User: The target is a TldD/PmbA family protein from Hyphomicrobiales, possibly a single domain of it: MDADRIVALVTAAGIELTDRRRSAKGDGWSLSFSNGTTVEVGDDGSARIAGKGARAVATLLDLPAASRGT
The starting design is an antibody Fv: VH: EVQLVESGGGVVQPGGSLRLSCAASGFTFSDYSMHWVRQAPGKGLEWVSVIYADTGDIYYADSVKGRFSISRDDSKNSLYLQMNSLRTEDTALYYCAKRHGSTSRSEPTPYTGLGVWGQGTTVTVSS VL: QSVLTQPPSASGTPGQRVTISCSGSSSNIGDDLVNWYQQLPGTAPKLLIYSNNKRPSGVPDRFSGSKSGTSASLAISGLQSEDEADYYCAAADDNEELVFGGGTKLTVL

The predicted pose of the binder on its target:
């Protein structure tokens, strides 16, 4: 899963992207959404979903809730 | 035309085993998470298991953990459910179901839920 | 007993509007998207509503869904005799399990 695909899937469901930044290490992206969800996606395709609304975003991305950060 | 066809059901004694198959056609099978859902006679729907498309992660309902094993063979467009240590409460019609949307590269869509279901295969566990 | 609670039955007359409730908790409906399934007698379930309020292609707009807090509702307007079926709500829970409601048998009088 890459950042462009995550943004496309989540925004198509009516949840807006509010911020997109390269990660501090430069190995991925940090995405923030209007429902309070954050997604940390690595260049390796790994994803960590956290914040308010994280379960709904995990469902939209077809990821298990175990991909959620604490 | 998207189709899912279950097979492998039958009558078995408690403690026995069955292997269910689900043959898929009309879509790129490897792009979609696949589920098993069962329905006991005269009862509601009960989710059994999922295998995720991209991650390959597998989860089970508590009622079947340790006894059932889900698997898929993308080269054969097939989903499987190995059922061991069968109990009378496992008696049901077993459906395979395809996630409505995909997050893969070939068909990423924001759709959720179980969009296509087979007609089911009957499992009867009785002595 | 189902984790998602639905009335066991509902009824209406042709042309009327019927609603079917689905009550859950913060661990399922409160944090996830709700889907609804229609099961006509003797047939496999059919996805009716996904992502709380969206309709798959081919589902008429007289079917609508909503979610508020830990509850969801399916509404059927312009009720027709072919709407006589069982209806199930569903959502994922905190344990990675998909949870169905107990089902509502809708009778069209």
């Amino acid at each position: 899963m890459d950042a462009d695909r995550i943004v496309a899937l989540v925004t198509a469901a009516g949840i807006e992207l509010t911020d997109r930044r390269r990660s501090a290490k430069g190995d991925g992206w940090s995405l923030s959404f209007s429902n309070g969800t954050t997604v940390e996606v690595g260049d390796d395709g790994s994803a960590r979903i956290a914040g308010k609304g994280a379960r709904a975003v995990a469902t939209l991305l077809d990821l298990p809730a175990a991909s959620r950060g604490t | 035309e998207v189709q899912l066809v279950e097979s492998g059901g039958g009558v078995v004694q408690p403690g026995g085993s069955l292997r269910l198959s689900c043959a898929a056609s009309g879509f790129t099978f490897s792009d979609y998470s696949m589920h098993w859902v069962r329905q006991a006679p005269g009862k509601g729907l009960e989710w059994v298991s999922v295998i995720y498309a991209d991650t390959g992660d597998i989860y089970y309902a508590d009622s079947v953990k340790g006894r059932f094993s889900i698997s898929r063979d993308d080269s054969k467009n097939s989903l499987y459910l190995q059922m061991n240590s069968l109990r009378t409460e496992d008696t049901a019609l077993y459906y395979c179901a395809k996630r409505h949307g995909s997050t893969s590269r070939s068909e990423p869509t924001p759709y959720t839920g179980l969009g296509v279901w087979g007609q089911g295969t009957t499992v009867t566990v009785s002595s | 007993q189902s984790v998602l609670t639905q009335p066991p039955s509902a009824s209406g007359t042709p042309g009327q509007r019927v609603t079917i409730s689905c009550s859950g908790s913060s661990s399922n409906i409160g944090d996830d998207l709700v889907n609804w399934y229609q099961q006509l007698p003797g047939t496999a379930p059919k996805l009716l509503i996904y992502s709380n309020n969206k309709r798959p292609s081919g589902v008429p707009d007289r079917f609508s869904g909503s979610k508020s807090g830990t509850s969801a509702s399916l509404a059927i307007s312009g009720l027709q005799s072919e709407d006589e079926a069982d209806y199930y709500c569903a959502a994922a829970d905190d344990n990675e399990e998909l949870v169905f409601g107990g089902g509502t048998k809708l009778t069209v009088l």
Where does it sit on the target?

Expert: It covers the target's helical residues around Arg5 to Ala13 and Arg55 to Leu61, along with the loop beginning at Asp62. Numbering is sequential along each chain, with no antibody scheme applied. All structures and binding effects here are computed, and none has been tested experimentally.

User: What does heavy-chain Pro108Tyr do?

Expert: This CDR-H3 proline only grazes target Leu9. Predicted binding is weaker with tyrosine. The variant has no reliable pose, so its contacts are unknown, but the loop may depend on proline's rigidity or lack room for an aromatic ring.

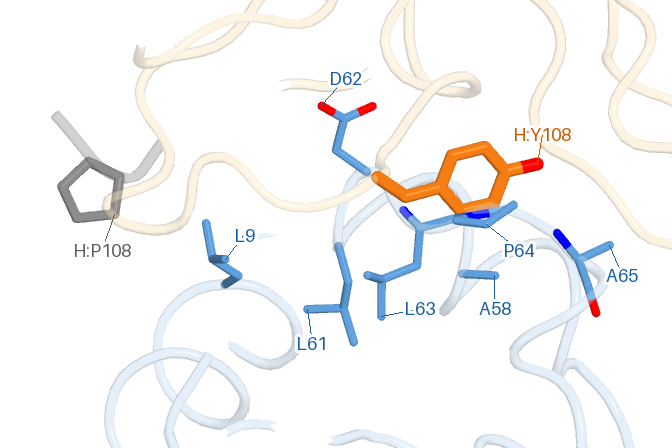
Heavy-chain Pro108Tyr overlaid on the earlier pose near target Leu9 and Leu61, with the old side chain gray, the new one orange and target residues blue. In every panel, a dashed line is a polar contact in that particular model; the text goes by what most predictions agree on, which may be fewer bonds.

User: And next door, heavy-chain Thr109Ser?

Expert: Thr109 also brushes target Leu9. The edit reduces predicted binding and leaves the antibody's placement uncertain. Serine lacks only a methyl group, and so faint a contact does not explain the loss.

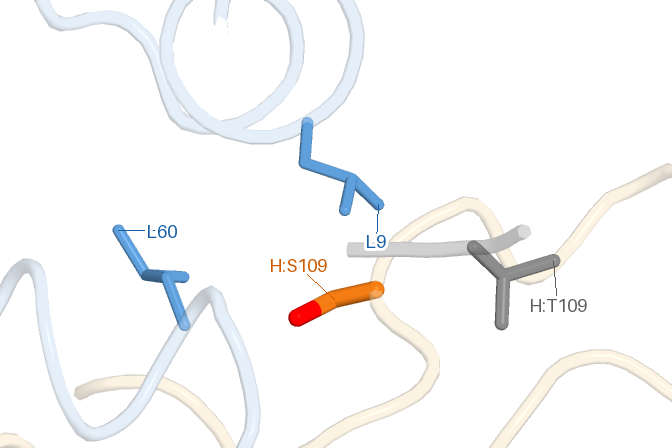
Heavy-chain Thr109Ser on the earlier pose, with target Leu9 and Leu60.

User: What about heavy-chain Arg99Ile?

Expert: Arg99, in CDR-H3, lies against target Asp62, forms a salt bridge with it and hydrogen-bonds to the backbone of target Thr59. Predicted binding is far weaker, and no dependable pose emerges. Isoleucine has neither the charge nor the side-chain hydrogen-bond donors for those interactions, which probably accounts for the drop.

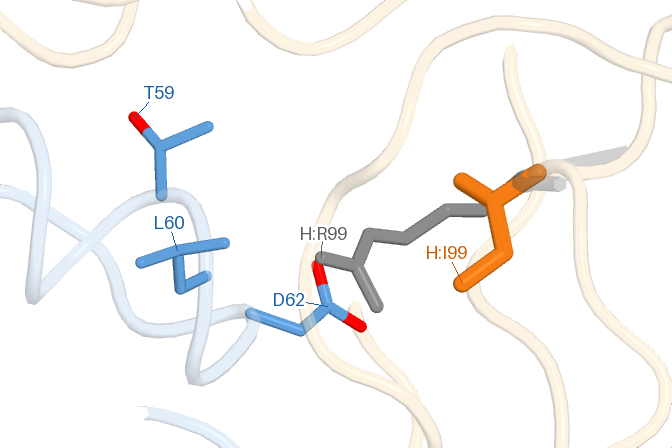
Heavy-chain Arg99Ile on the earlier pose, with target Thr59, Leu60 and Asp62.

User: How does heavy-chain Arg99Gly fare?

Expert: It removes the side chain that reaches target Thr59 and Asp62. Predicted binding is greatly reduced, with no trustworthy placement. Glycine adds no bulk, so the likely problem here is the loss of arginine's interactions.

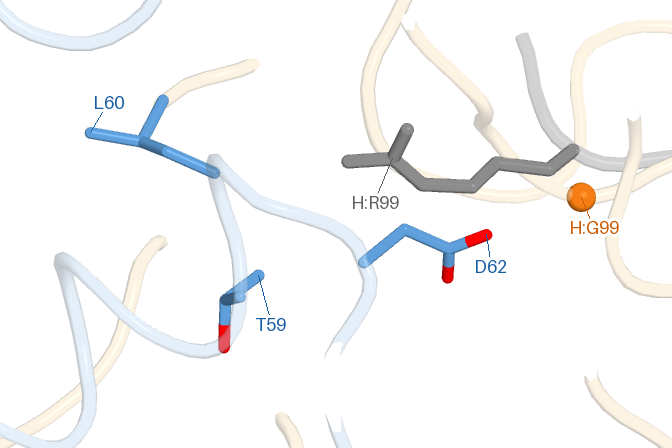
Heavy-chain Arg99Gly on the earlier pose, beside target Thr59 and Asp62.

User: And heavy-chain Arg99Asn?

Expert: A polar amide replaces the arginine bonded to target Thr59 and Asp62. Again predicted binding is much weaker and the pose is unresolved. Asparagine can donate hydrogen bonds, but it is short and neutral, suggesting that polarity alone is not enough.

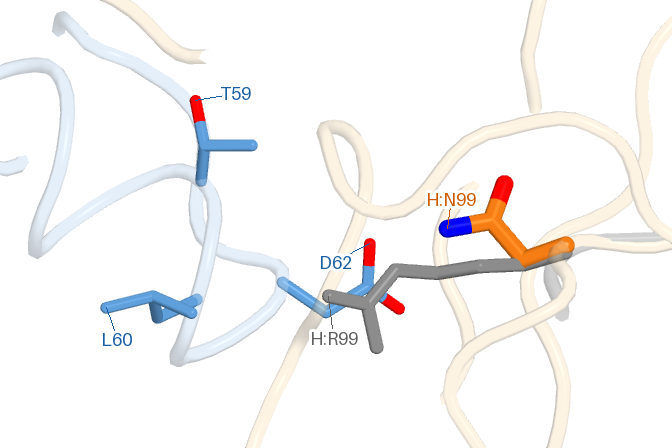
Heavy-chain Arg99Asn on the earlier pose, near target Thr59 and Asp62.

User: What happens with light-chain Asp32Asn?

Expert: Asp32, in CDR-L1, hydrogen-bonds to target Thr59. Predicted binding is reduced. Asn32 rests against target Arg55 and no longer makes that bond. Heavy-chain Thr112 also loses its packing on target Thr59, although heavy-chain Asp54 gains contact with target Leu63. The carboxylate is probably the better acceptor for the threonine, and its charge may suit the nearby arginine.

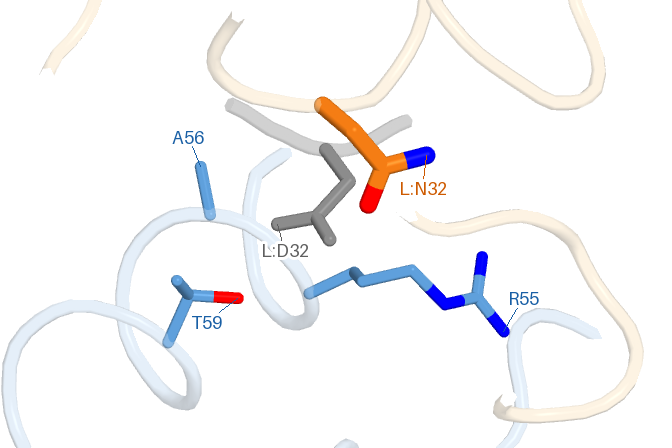
Light-chain Asp32Asn with target Arg55, Ala56 and Thr59.

User: And light-chain Asp31Tyr?

Expert: Asp31 lightly touches target Arg55 and Ala56. This variant has weaker predicted binding. The antibody adopts a different pose, in which Tyr31 packs against target Asn35, Lys52 and Gly53. Its backbone hydrogen-bonds to Asn35, and it also bonds to the backbone of Lys52. These contacts apparently do not make up for leaving the original arrangement.

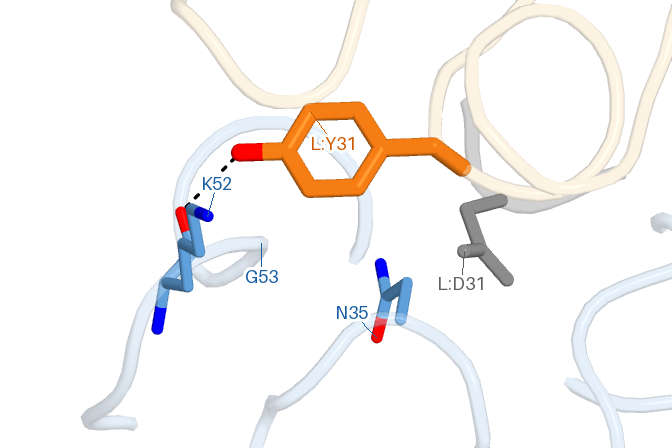
Light-chain Asp31Tyr with target Asn35, Lys52 and Gly53, the old binder overlaid on the new pose.

User: What does heavy-chain Thr103Val change?

Expert: Thr103, in CDR-H3, makes only glancing contact with target Arg5. Predicted binding is stronger, and this becomes the best design so far. Valine still just grazes Arg5, so the contacts do not explain the gain. Exchanging a hydroxyl for a methyl may suit the nonpolar surroundings of target Leu9 and Leu61.

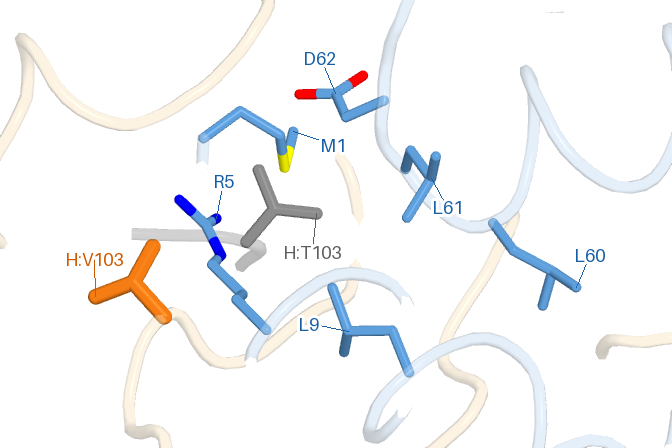
Heavy-chain Thr103Val with target Met1, Arg5, Leu9 and Leu61.

User: With Val103 in place, what about heavy-chain Thr55Ala?

Expert: Thr55, in CDR-H2, skims target Leu63, Pro64 and Ser67. Alanine gives reduced predicted binding. It keeps no consistent target contact. Elsewhere, heavy-chain Pro110 gains packing on target Leu60, while heavy-chain Tyr111 hydrogen-bonds to target Arg5 and, backbone to backbone, to Leu60. Despite those additions, alanine may be too small or too nonpolar beside this target loop.

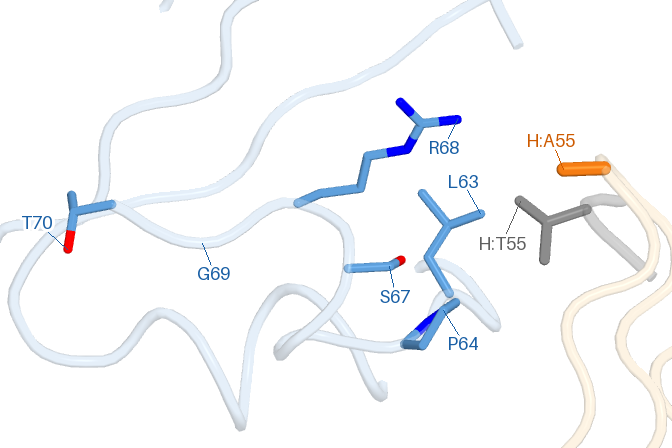
Heavy-chain Thr55Ala with target Leu63, Pro64 and Ser67.

User: How about light-chain Ala92Ile?

Expert: Ala92, in CDR-L3, hardly reaches target Arg55. Predicted binding is improved, so Ile92 joins heavy-chain Val103 in the best design so far. Isoleucine packs against Arg55, plausibly using the nonpolar stretch of that long side chain. The gain comes despite losing light-chain Asp93's backbone hydrogen bond to Arg55 and heavy-chain Arg105's salt bridge with target Asp2.

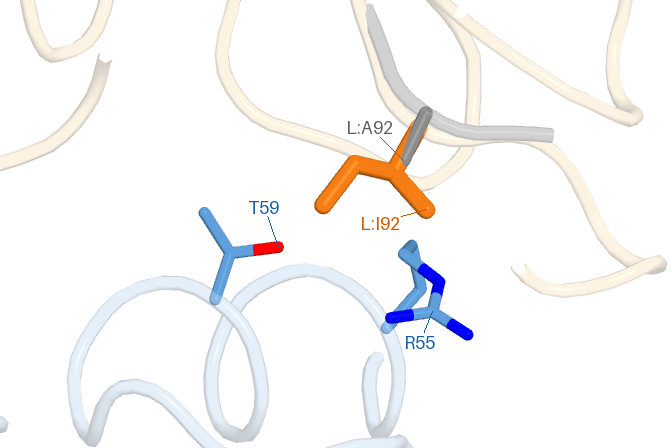
Light-chain Ala92Ile with target Arg55 and Thr59.

User: And heavy-chain Ser106Tyr?

Expert: Ser106, in CDR-H3, has no persistent contact with the target. Predicted binding is much weaker, and the variant has no reliable pose. Lost contacts cannot explain this. The large ring might crowd the target's N-terminal segment or disturb the shape of CDR-H3.

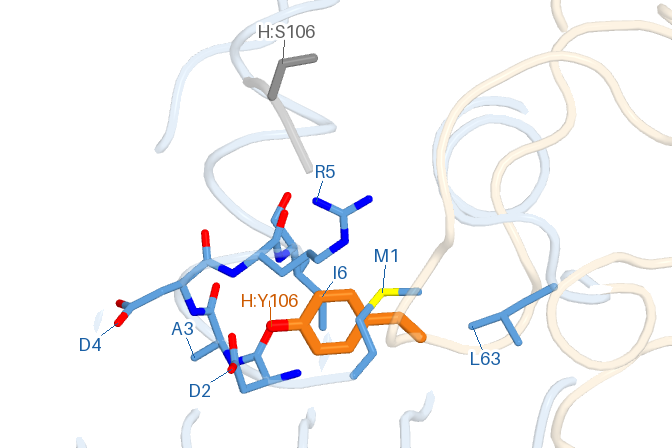
Heavy-chain Ser106Tyr on the earlier pose, with target Met1 through Ile6.

User: What does heavy-chain Arg99Ile do in this newer design?

Expert: Arg99 now hydrogen-bonds to the backbones of both target Thr59 and Leu60, while keeping its packing and salt bridge with Asp62. Predicted binding is sharply reduced, and placement is again uncertain. Heavy-chain Val103 and light-chain Ile92 do not appear to compensate for losing the arginine.

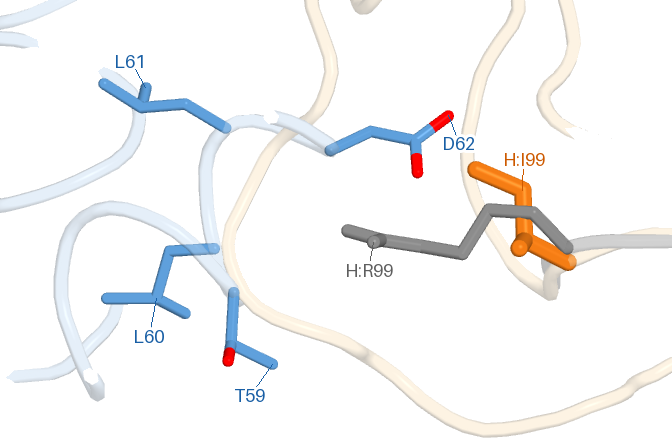
Heavy-chain Arg99Ile on the earlier pose, with target Thr59 through Asp62.

User: What about light-chain Glu96Asp?

Expert: Glu96, in CDR-L3, forms a salt bridge with target Arg55, packs on Pro64 and hydrogen-bonds to the backbone of Ala65. Predicted binding is essentially unchanged, and glutamate stays. The shorter aspartate loses the salt bridge but keeps the other contacts, adding packing on target Ala66 and a hydrogen bond to its backbone. The exchange seems roughly even.

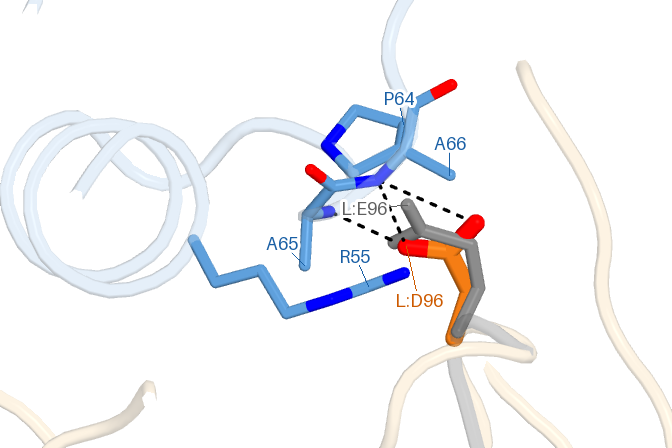
Light-chain Glu96Asp with target Arg55, Pro64, Ala65 and Ala66.

User: And heavy-chain Thr55Gln?

Expert: In the best design so far, Thr55 just brushes target Ser67. Glutamine leaves predicted binding about the same and is not kept. It hydrogen-bonds to the backbone of target Gly69, and heavy-chain Asp54 gains packing on target Leu63. Taken with the alanine variant, this suggests that a polar side chain reaching the loop is useful, with no advantage from extra length.

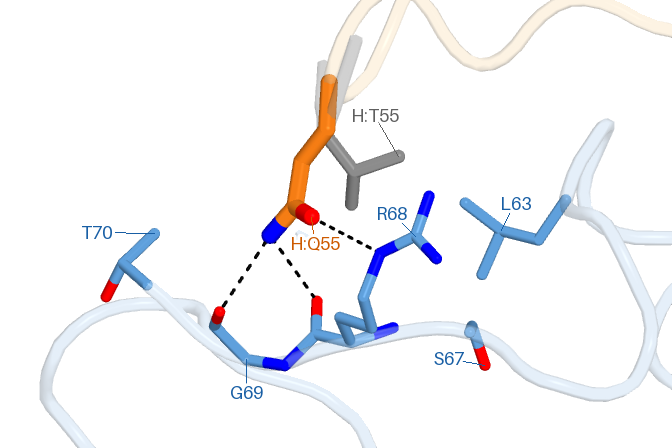
Heavy-chain Thr55Gln with target Leu63, Ser67 and Gly69.

User: How does heavy-chain Arg99Met fare?

Expert: It replaces the arginine that links target Asp62 with the Thr59 and Leu60 backbones. The result is far weaker predicted binding, without a dependable pose. Methionine is long and flexible, so reach alone seems insufficient. All the replacements lack arginine's charged, hydrogen-bonding tip, the likeliest common cause.

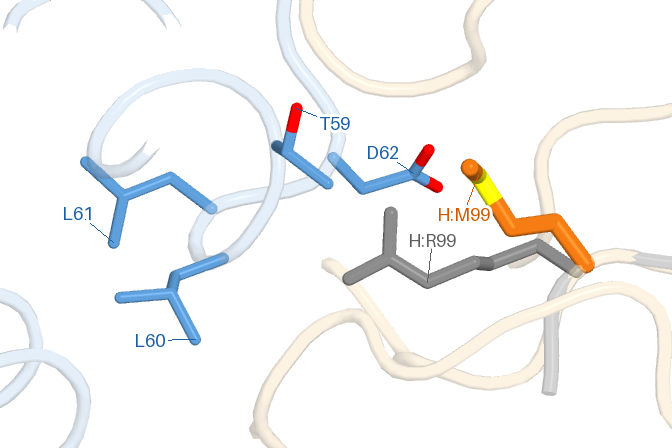
Heavy-chain Arg99Met on the earlier pose, with target Thr59, Leu60 and Asp62.

User: What happens with heavy-chain Ser104Thr?

Expert: Ser104, in CDR-H3, makes no lasting target contact. Predicted binding is stronger, and Thr104 is carried into the best design so far. It only grazes target Arg5, but heavy-chain Val103 now packs on target Leu9 and Leu61 and hydrogen-bonds to Arg5 through its backbone. Heavy-chain Ser33 loses a backbone hydrogen bond to target Asp62, and heavy-chain Pro108 and Pro110 lose packing on target Ala8 and Ala13, respectively. The branched threonine may favor a loop shape that seats its neighbor better.

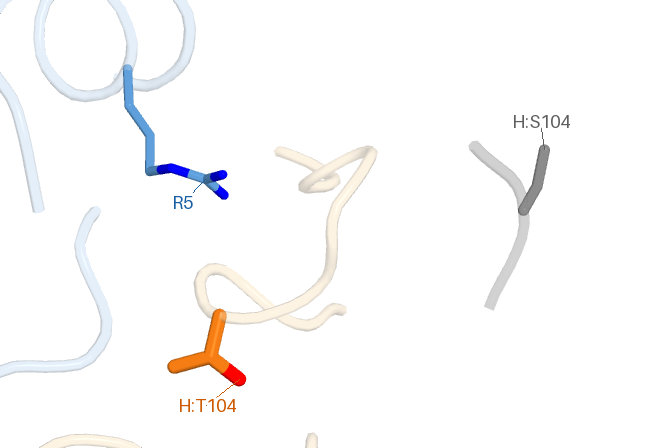
Heavy-chain Ser104Thr with target Arg5, the old binder overlaid on the new pose.

User: And heavy-chain Thr109Glu?

Expert: Thr109 still lightly touches target Leu9. There is no clear change in predicted binding, so threonine remains. Glutamate makes the same faint contact. Heavy-chain Pro108 and Pro110 regain target Ala8 and Ala13, and light-chain Asp32 packs on target Thr59. Meanwhile, target Arg5 loses heavy-chain Arg105's backbone hydrogen bond and Pro108's packing. These shifts may cancel, though they do not explain why serine fares worse in the starting design.

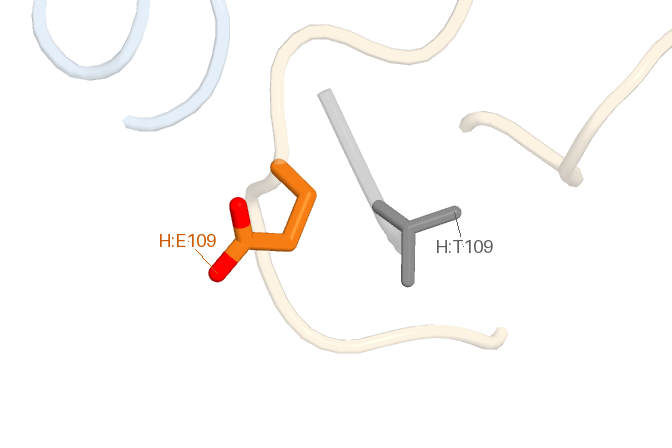
Heavy-chain Thr109Glu, with no target residue close enough to be drawn.

User: Which design is best overall?

Expert: It combines heavy-chain Thr103Val and Ser104Thr with light-chain Ala92Ile. Its predicted binding is far stronger than the starting design's, and the modeled interface is moderately confident.
Its sequence is: VH: EVQLVESGGGVVQPGGSLRLSCAASGFTFSDYSMHWVRQAPGKGLEWVSVIYADTGDIYYADSVKGRFSISRDDSKNSLYLQMNSLRTEDTALYYCAKRHGSVTRSEPTPYTGLGVWGQGTTVTVSS VL: QSVLTQPPSASGTPGQRVTISCSGSSSNIGDDLVNWYQQLPGTAPKLLIYSNNKRPSGVPDRFSGSKSGTSASLAISGLQSEDEADYYCAAIDDNEELVFGGGTKLTVL

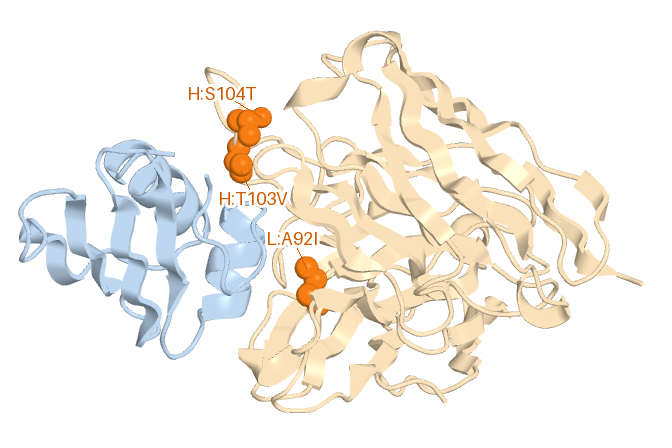
The whole final complex, with the target pale blue, the binder pale orange and side chains that differ from the start as orange spheres.

User: What does this target want from a binder?

Expert: Above all, the predictions favor arginine at heavy-chain 99, pairing with target Asp62 and bonding to the Thr59 and Leu60 backbones. Around it, heavy-chain Ser33 hydrogen-bonds to Asp62, heavy-chain Tyr52, Asp57 and Tyr59 cover target Pro64, and heavy-chain Thr112 and light-chain Leu33 pack on target Leu60, though no variant tests those positions.

They also favor modest, branched side chains: valine at heavy-chain 103 against target Met1, Leu9 and Leu61, threonine beside it at 104, and isoleucine at light-chain 92 against target Arg55. Aspartate suits light-chain 32, facing target Thr59. Either acidic residue serves at light-chain 96, and either threonine or glutamine at heavy-chain 55.

The predictions argue against replacing heavy-chain Arg99, neutralizing light-chain Asp32, trimming heavy-chain Thr55 to alanine or Thr109 to serine, and putting tyrosine at heavy-chain 106 or 108 or light-chain 31.